# Fitting a helical minibinder to adenylyl cyclase CyaB

This site on CyaB, an adenylyl cyclase from Planctomycetota, posed a problem of mixed chemistry. A helix and neighbouring strands presented aromatic and aliphatic side chains, bordered by charged groups and exposed backbone. A binder had to cover the oily patch without leaving buried polar groups unpaired.

Target sequence: MFEIEQKYRVSDRKELTERLAAEDAVFVSENENRDTYYNHPCRDFVETGEALRVRREDDIPMVTYKGTRRPGLVKAREELEWRLDPGDTDGTHMERLLTVLGFREVATVTKRRETYRLGSAETAMTITIDSVESLRHDGEPGLFAEIECVLPTATPDDSEIETARARVSDLARKLGLTDPESRSYLRMQFER

Starting binder, 64 residues: RRRDFARDEDLDALREAVDEFRSEGGRNGLAYRIAVAMAIVKEMGDDEAFRALARLLEEVLRES

Structure prediction before any mutation:
Amino acid sequence: MFEIEQKYRVSDRKELTERLAAEDAVFVSENENRDTYYNHPCRDFVETGEALRVRREDDIPMVTYKGTRRPGLVKAREELEWRLDPGDTDGTHMERLLTVLGFREVATVTKRRETYRLGSAETAMTITIDSVESLRHDGEPGLFAEIECVLPTATPDDSEIETARARVSDLARKLGLTDPESRSYLRMQFER
Amino acid sequence: RRRDFARDEDLDALREAVDEFRSEGGRNGLAYRIAVAMAIVKEMGDDEAFRALARLLEEVLRES
């Protein structure tokens, strides 16, 4: 799949949830995500813009690879993701396999995530509100939102990508999200 | 670290990691994990890892 997404710093959770309701976004779930990130043995994913992680979402394990980012503020890149249960109940089998393949564990990022959905089928947008303890500011957990849509093709053309980027930006404006953040949670955690 | 899956000890470590949970995932559990790892390393362009995993997947599928 090909994902289009942007992260925003959030100062007013109540206003954001009110605007989500005004846009008829549907609450889907609230989960704890524990994400362990890995780097390649022969290159640096920070430099290439790739990401590889094993996520435990309320203890349900999955593995995610995100390809090199296309140029632009709103992130656009290929994403591969699979659940690892039931055969790998806690994701440790996949982590062991990655380690033997030479991948190196980098860090774990934990967050509490609320997920909302807006639209349907080809117009579907996912909005998340993340509370990130390791990124505390002024005595409160770091508060962020992400807007994401996933394109139905793994090989979208530039026009499809730019249309999706515009849709993300337009929704951000409607939600009052005016403070974009280009860094991943992993990078922000390192920079502390 | 540079990987060299032509060396017996590096390939044997990979076999052990694949086989570690054979009795608890059944054949589909092992094959699934190998296939997922193969898809990931193929997208990365990591041909050495892809070829090693492909050999192990063939071995797993051949065992009936």
């Amino acid at each position: 799949m090909f994902e289009i997404e942007q992260k925003y710093r959030v100062s007013d959770r109540k206003e954001l949830t009110e605007r989500l309701a005004a846009e008829d976004a549907v609450f889907v779930s609230e989960n704890e995500n524990r994400d362990t990130y890995y780097n390649h043995p022969c290159r640096d994913f920070v430099e290439t813009g790739e990401a590889l992680r094993v996520r435990r979402e309320d203890d349900i394990p999955m593995v995610t690879y995100k390809g090199t980012r296309r140029p632009g503020l709103v992130k656009a890149r290929e994403e591969l993701e699979w659940r690892l249960d039931p055969g790998d109940t806690d994701g440790t089998h996949m982590e062991r396999l990655l380690t033997v393949l030479g991948f190196r564990e980098v860090a774990t990022v934990t967050k509490r995530r609320e997920t909302y959905r807006l639209g349907s089928a080809e117009t579907a947008m996912t909005i998340t509100i993340d509370s990130v303890e390791s990124l505390r500011h002024d005595g409160e957990p770091g508060l962020f939102a992400e807007i994401e849509c996933v394109l139905p093709t793994a090989t979208p053309d530039d026009s499809e990508i730019e249309t999706a980027r515009a849709r993300v930006s337009d929704l951000a404006r409607k939600l009052g999200l005016t403070d974009p953040e280009s860094r991943s949670y992993l990078r922000m955690q390192f920079e502390r | 670290r540079r990987r060299d899956f032509a060396r017996d000890e590096d390939l044997d470590a990979l076999r052990e990691a694949v086989d570690e949970f054979r009795s608890e995932g059944g054949r589909n559990g092992l094959a699934y994990r190998i296939a997922v790892a193969m898809a990931i390393v193929k997208e990365m362009g990591d041909d050495e890892a892809f070829r090693a995993l492909a050999r192990l997947l063939e071995e797993v599928l051949r065992e009936s």

All structures here were modelled, and every statement about binding is a prediction from those models, not a measurement. Each variant was made from, and compared with, the best design so far, called the reference.

## Helix 2 and the hydrophobic patch

I40M changed a binder helix 2 isoleucine that nestled among target L52, V63, Y65 and W82. The variant's predicted engagement with the target faded sharply. No reliable bound arrangement emerged; perhaps flexible methionine filled this hollow less well than a compact, β-branched side chain.

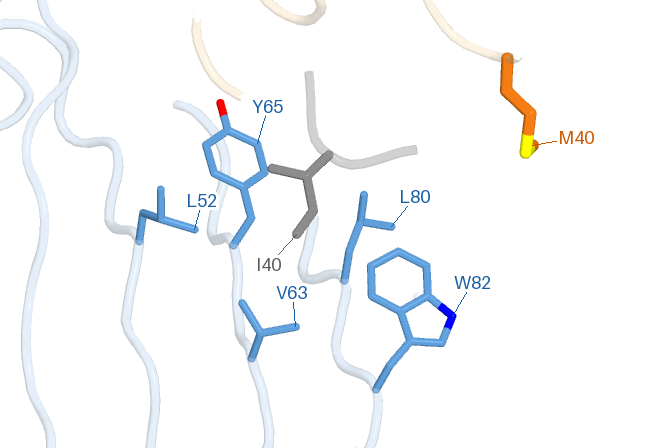
I40M overlaid on the reference pose near target L52, V63, Y65 and W82, with the old side chain gray, the new one orange and target residues blue. Each close-up shows one of several predicted models, with close polar atoms joined by dashes; the text counts only contacts that most of the models share.

In A37P/A39L/D46E, the binder's A37 had grazed target M94 and L97, A39 had rested on target W82, and D46 had hydrogen-bonded to target H40. Against CyaB, the combination made for a much worse predicted binder, with no dependable placement. Proline may have distorted helix 2, but its effect was not isolated.

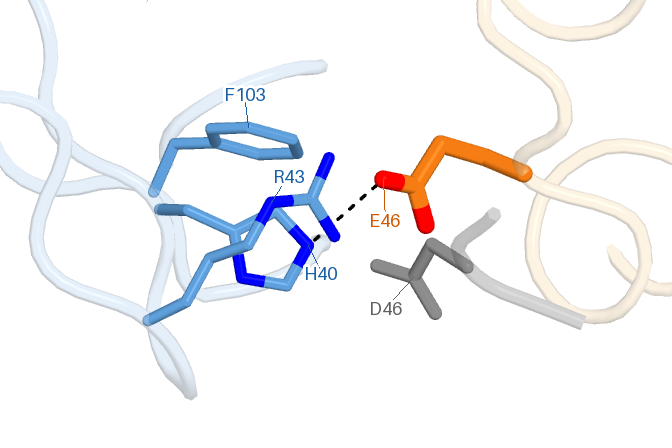
D46E beside target H40, R43 and F103.

L14F/F21D/A37Y/E43N spanned helices 1 and 2. Binder L14 had touched target V100 and L101, F21 target H93, and A37 the edges of target M94 and L97, while E43 lay against target Y65, E78 and L80. Incorporating the set was predicted to reduce affinity greatly. The complex was too uncertain to interpret, though crowding by the new rings was plausible.

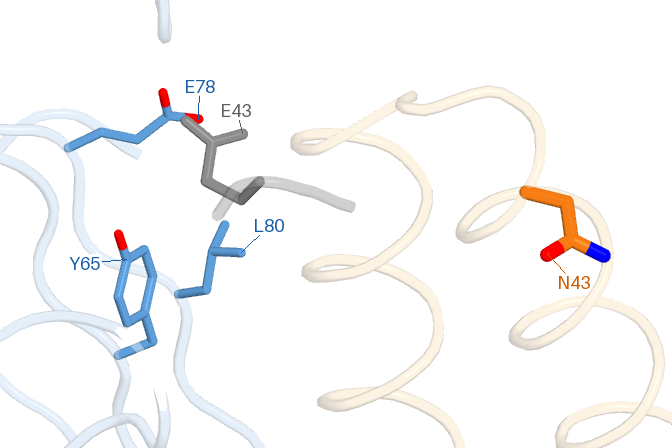
E43N superposed on the reference pose, with target Y65, E78 and L80.

F21L/R33L/E43K revisited the binder positions facing target H93 and E78, and replaced R33, which had hydrogen-bonded to the target's G87 backbone and leaned on its D88. With these introduced, the computed verdict for binding was severe impairment. There were no trustworthy contacts to explain it.

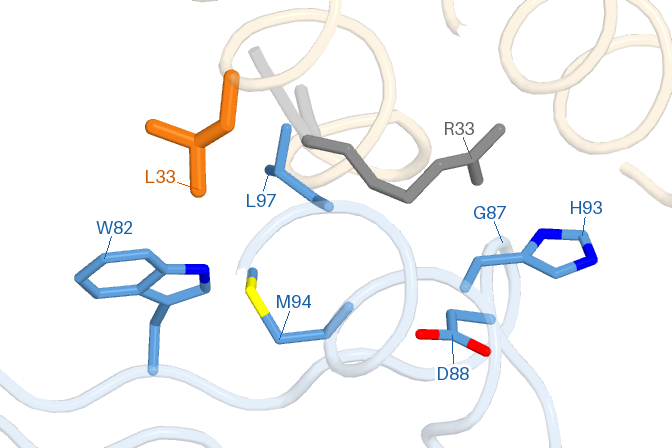
R33L amid target W82, G87, D88, H93, M94 and L97.

I40L put an isomer in place of the isoleucine contacting target L52, V63, Y65 and W82. This variant's modelled engagement weakened. Leucine kept V63 and W82 but lost L52 and Y65, and binder M44 came off target F45. As with methionine, hydrophobicity apparently could not substitute for isoleucine's shape.

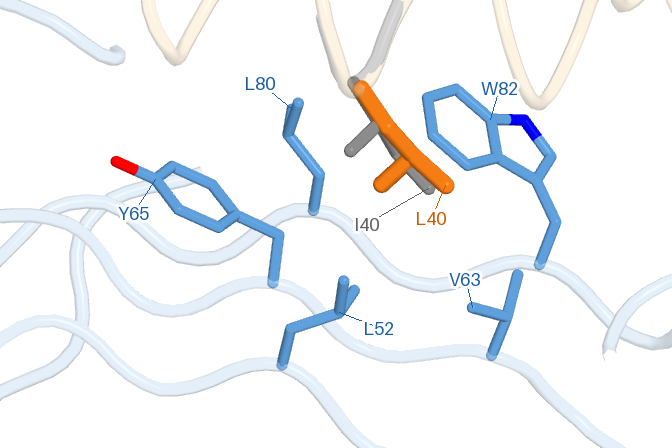
I40L among target L52, V63, Y65, L80 and W82.

R3H/F5P/V18L/M44L reached into the binder's N-terminal loop, where R3 had touched target P41 and bonded to the backbone of target L101, a residue both R3 and F5 lay against. Binder V18 had skimmed target L97; M44 had contacted target F45, Y65 and F103, with a backbone hydrogen bond to target R43. Together they made for a far poorer predicted binder. It could not be placed convincingly, and no single mutation could be blamed.

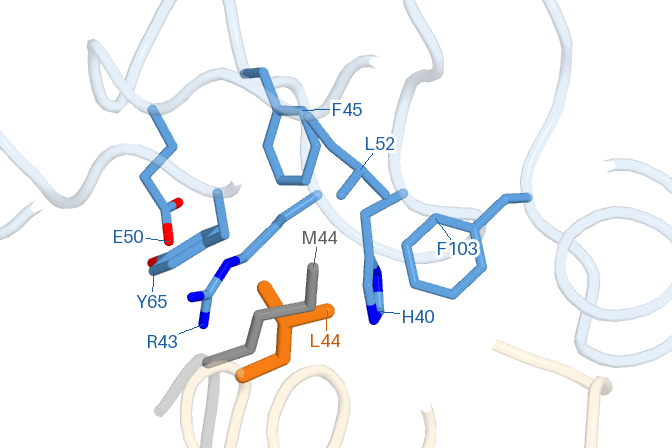
M44L with target R43, F45, Y65 and F103.

## The target helix and the charged border

R33L, now alone, removed the binder arginine that reached target G87 and D88. Incorporating it was predicted to boost affinity, and it became the reference. Leucine settled against target H93, M94 and L97, while binder E24 gained a hydrogen bond to that histidine. Extending the buried nonpolar surface probably outweighed losing a polar contact for which water competed.

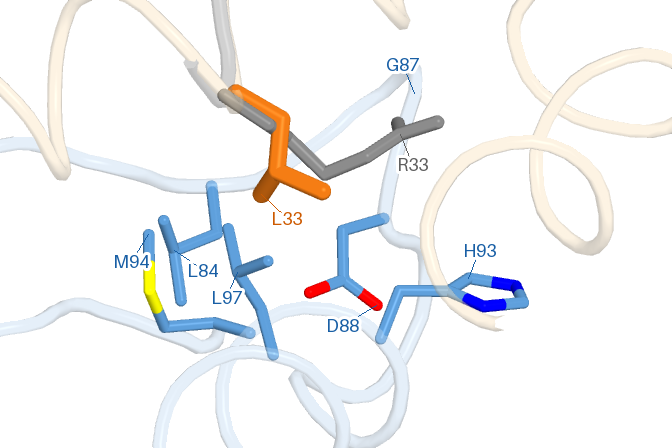
R33L with target G87, D88, H93, M94 and L97.

In R2K/F5W/A17L/E43K, binder R2 had lacked a steady partner, F5 had touched target L101, and A17 target V100. Binder E43 had lain on target Y65 and L80, near the like charge of target E78. The predicted verdict was improvement, and all four were carried forward.

Binder K43 now formed a salt bridge with target E78, L17 spread over target R96, L97 and V100, K2 met target C42, and W5 stayed on target L101. Binder R3 gained a hydrogen bond to the target's T99 backbone, although L14 lost target L101 and I40 lost target Y65. Charge reversal and fuller packing were both plausible contributors.

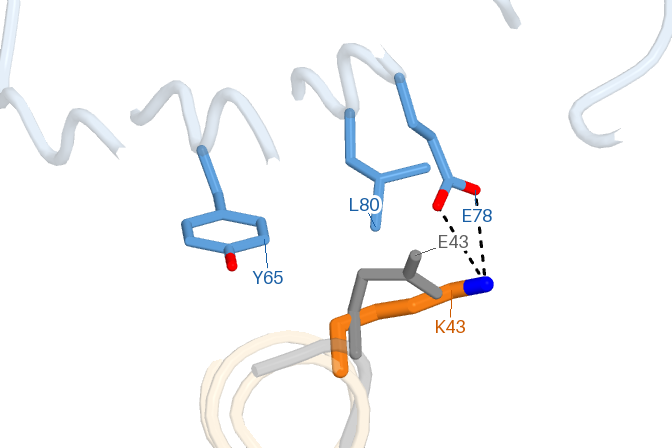
E43K beside target Y65, E78 and L80.

E24Q neutralized the helix 1 glutamate that hydrogen-bonded to target H93. The variant's expected engagement fell steeply, leaving no credible pose. Since glutamine has similar size and can still hydrogen-bond, the negative charge may have mattered, with target R96 nearby.

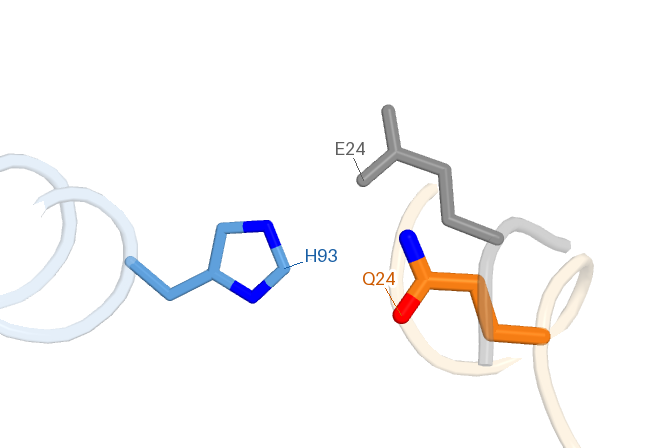
E24Q overlaid on the reference pose next to target H93.

E20R/F21L/L33D/D46A altered binder E20, salt-bridged to target R96; F21, against target H93 and R96; L33, on target H93, M94 and L97; and D46, bonded to target H40. These made for a much worse binder in the prediction. No placement was reliable, but arginine facing arginine and a carboxylate on the oily patch were both likely liabilities.

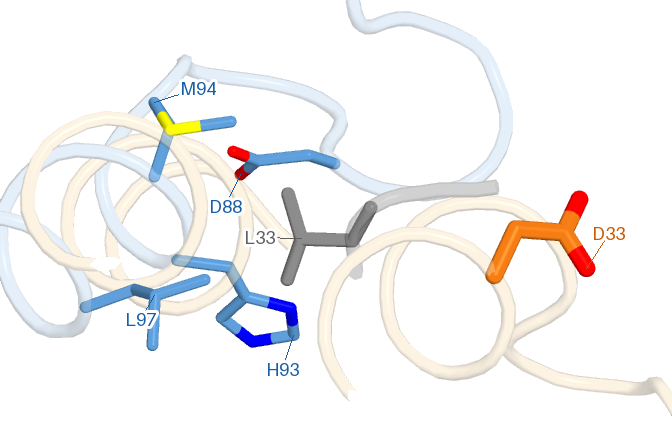
L33D superposed on the reference pose, with target D88, H93, M94 and L97.

L53F enlarged a helix 3 leucine that touched target L101. Incorporating it was expected to reduce affinity substantially. The ring reached target L97 as well as L101, and binder F21 also gained L97. However, binder A37 lost that leucine, and R3 lost its hold on target T99 and G102. The added bulk may have displaced better-fitting neighbours.

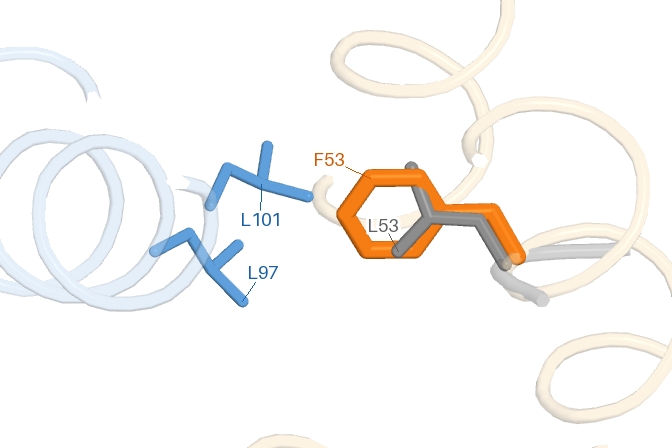
L53F next to target L97 and L101.

## The aromatic cluster and flanking loops

In F21L/A31I/M44I, binder F21 had touched target H93 and R96, while A31 had no steady contact. Binder M44 had lain among target F45, L52, Y65 and F103. With these introduced, the computed verdict was improved binding, and the variant became the reference.

Binder I44 kept the aromatic contacts and the backbone hydrogen bond to target R43, exchanging target L52 for H40. Binder L21 retained only target H93, and I31 still had no partner. Elsewhere, binder L14 regained target L101 and E24 formed a salt bridge with target R96. The smaller residue at 21 may have made room for that bridge, but the contributions were not separated.

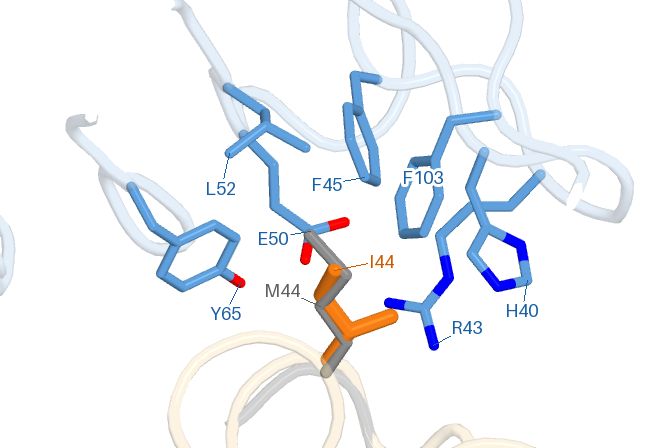
M44I among target H40, R43, F45, L52, Y65 and F103.

R1M/D12A/A13R changed peripheral binder residues: R1 had brushed target P41, G102 and R104, D12 had no regular partner, and A13 had just reached target V100. Predicted engagement remained about steady, so the reference stood. Binder M1 picked up target H40 and R43, while K2 lost target C42 and R3 lost its bonds to the target's T99 and V100 backbone. Gains and losses may have cancelled.

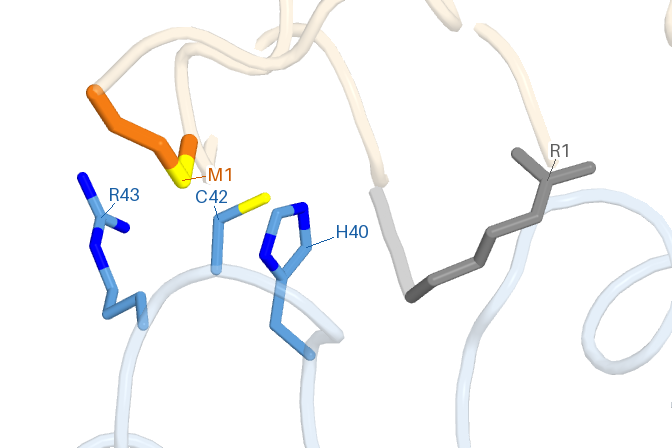
R1M near target H40, C42 and R43, with the reference binder overlaid on the variant's pose.

E20Y/Y32N/A39Y/D46E replaced binder residues that had, respectively, paired with target R96, hydrogen-bonded to the target's R83 backbone, rested on target W82 and bonded to target H40. Against CyaB, they made for a far weaker predicted binder. Without a dependable complex, lost polar contacts and crowding at W82 remained only possibilities.

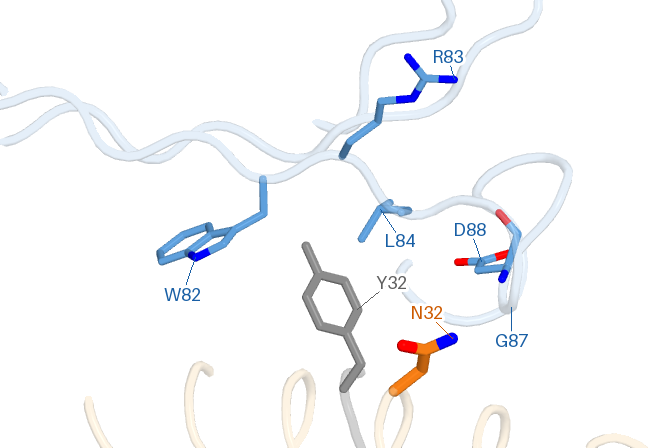
Y32N overlaid on the reference pose near target W82, R83 and L84.

In R1H/R3I/Y32L, binder R1 had made only glancing contacts. R3 had bonded to the backbone of target T99 and V100 while lying on target L101 and G102, and Y32 had bonded to the target's R83 backbone. Incorporating these mutations was predicted to reduce affinity sharply, and no convincing pose resulted. Aliphatic side chains cannot supply those hydrogen bonds, which may have contributed.

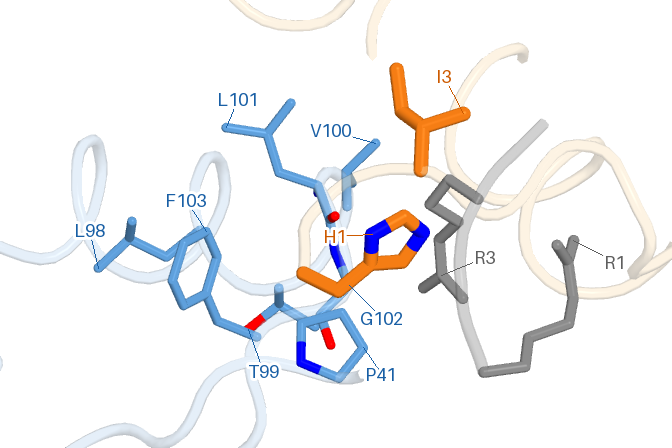
R3I and R1H superposed on the reference pose, with target P41, T99, V100, L101 and G102.

## The whole interface

The best design was the F21L/A31I/M44I variant, which also carried R33L and R2K/F5W/A17L/E43K. It was predicted to bind far better than the start, with a confidently modelled interface.

Final sequence: RKRDWARDEDLDALRELVDELRSEGGRNGLIYLIAVAMAIVKKIGDDEAFRALARLLEEVLRES

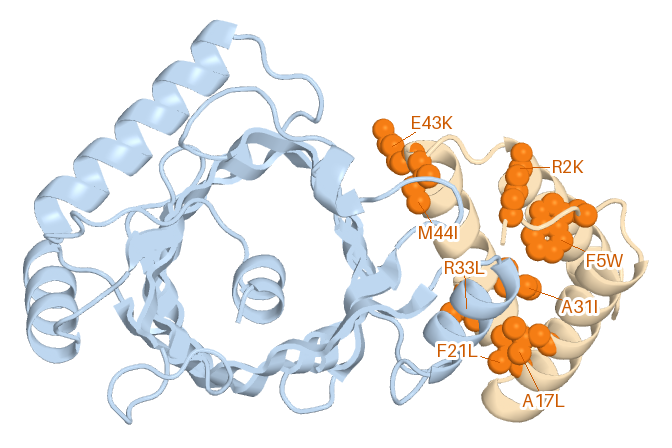
The final complex, with the target pale blue, the binder pale orange and side chains differing from the start as orange spheres.

This design contained F21L, R33L and E43K, which together had fared badly in the starting background, so a group's result was a poor guide to its members.

The predictions favored a branched aliphatic core on binder helix 2: L33 against target M94 and L97, I40 beside target V63 and W82, and I44 among the target's aromatics. Binder L14, L17, L21 and L53 covered the target helix. Around them, the favored design placed acidic E20 and E24 by target R96 and K43 by target E78, with binder R3, Y32 and D46 supplying hydrogen bonds.

The firmest evidence came from single mutations at binder positions 24, 33, 40 and 53. There the predictions favored leucine over arginine at 33, and argued against neutralizing E24, exchanging I40 for leucine or methionine, or enlarging L53 to phenylalanine.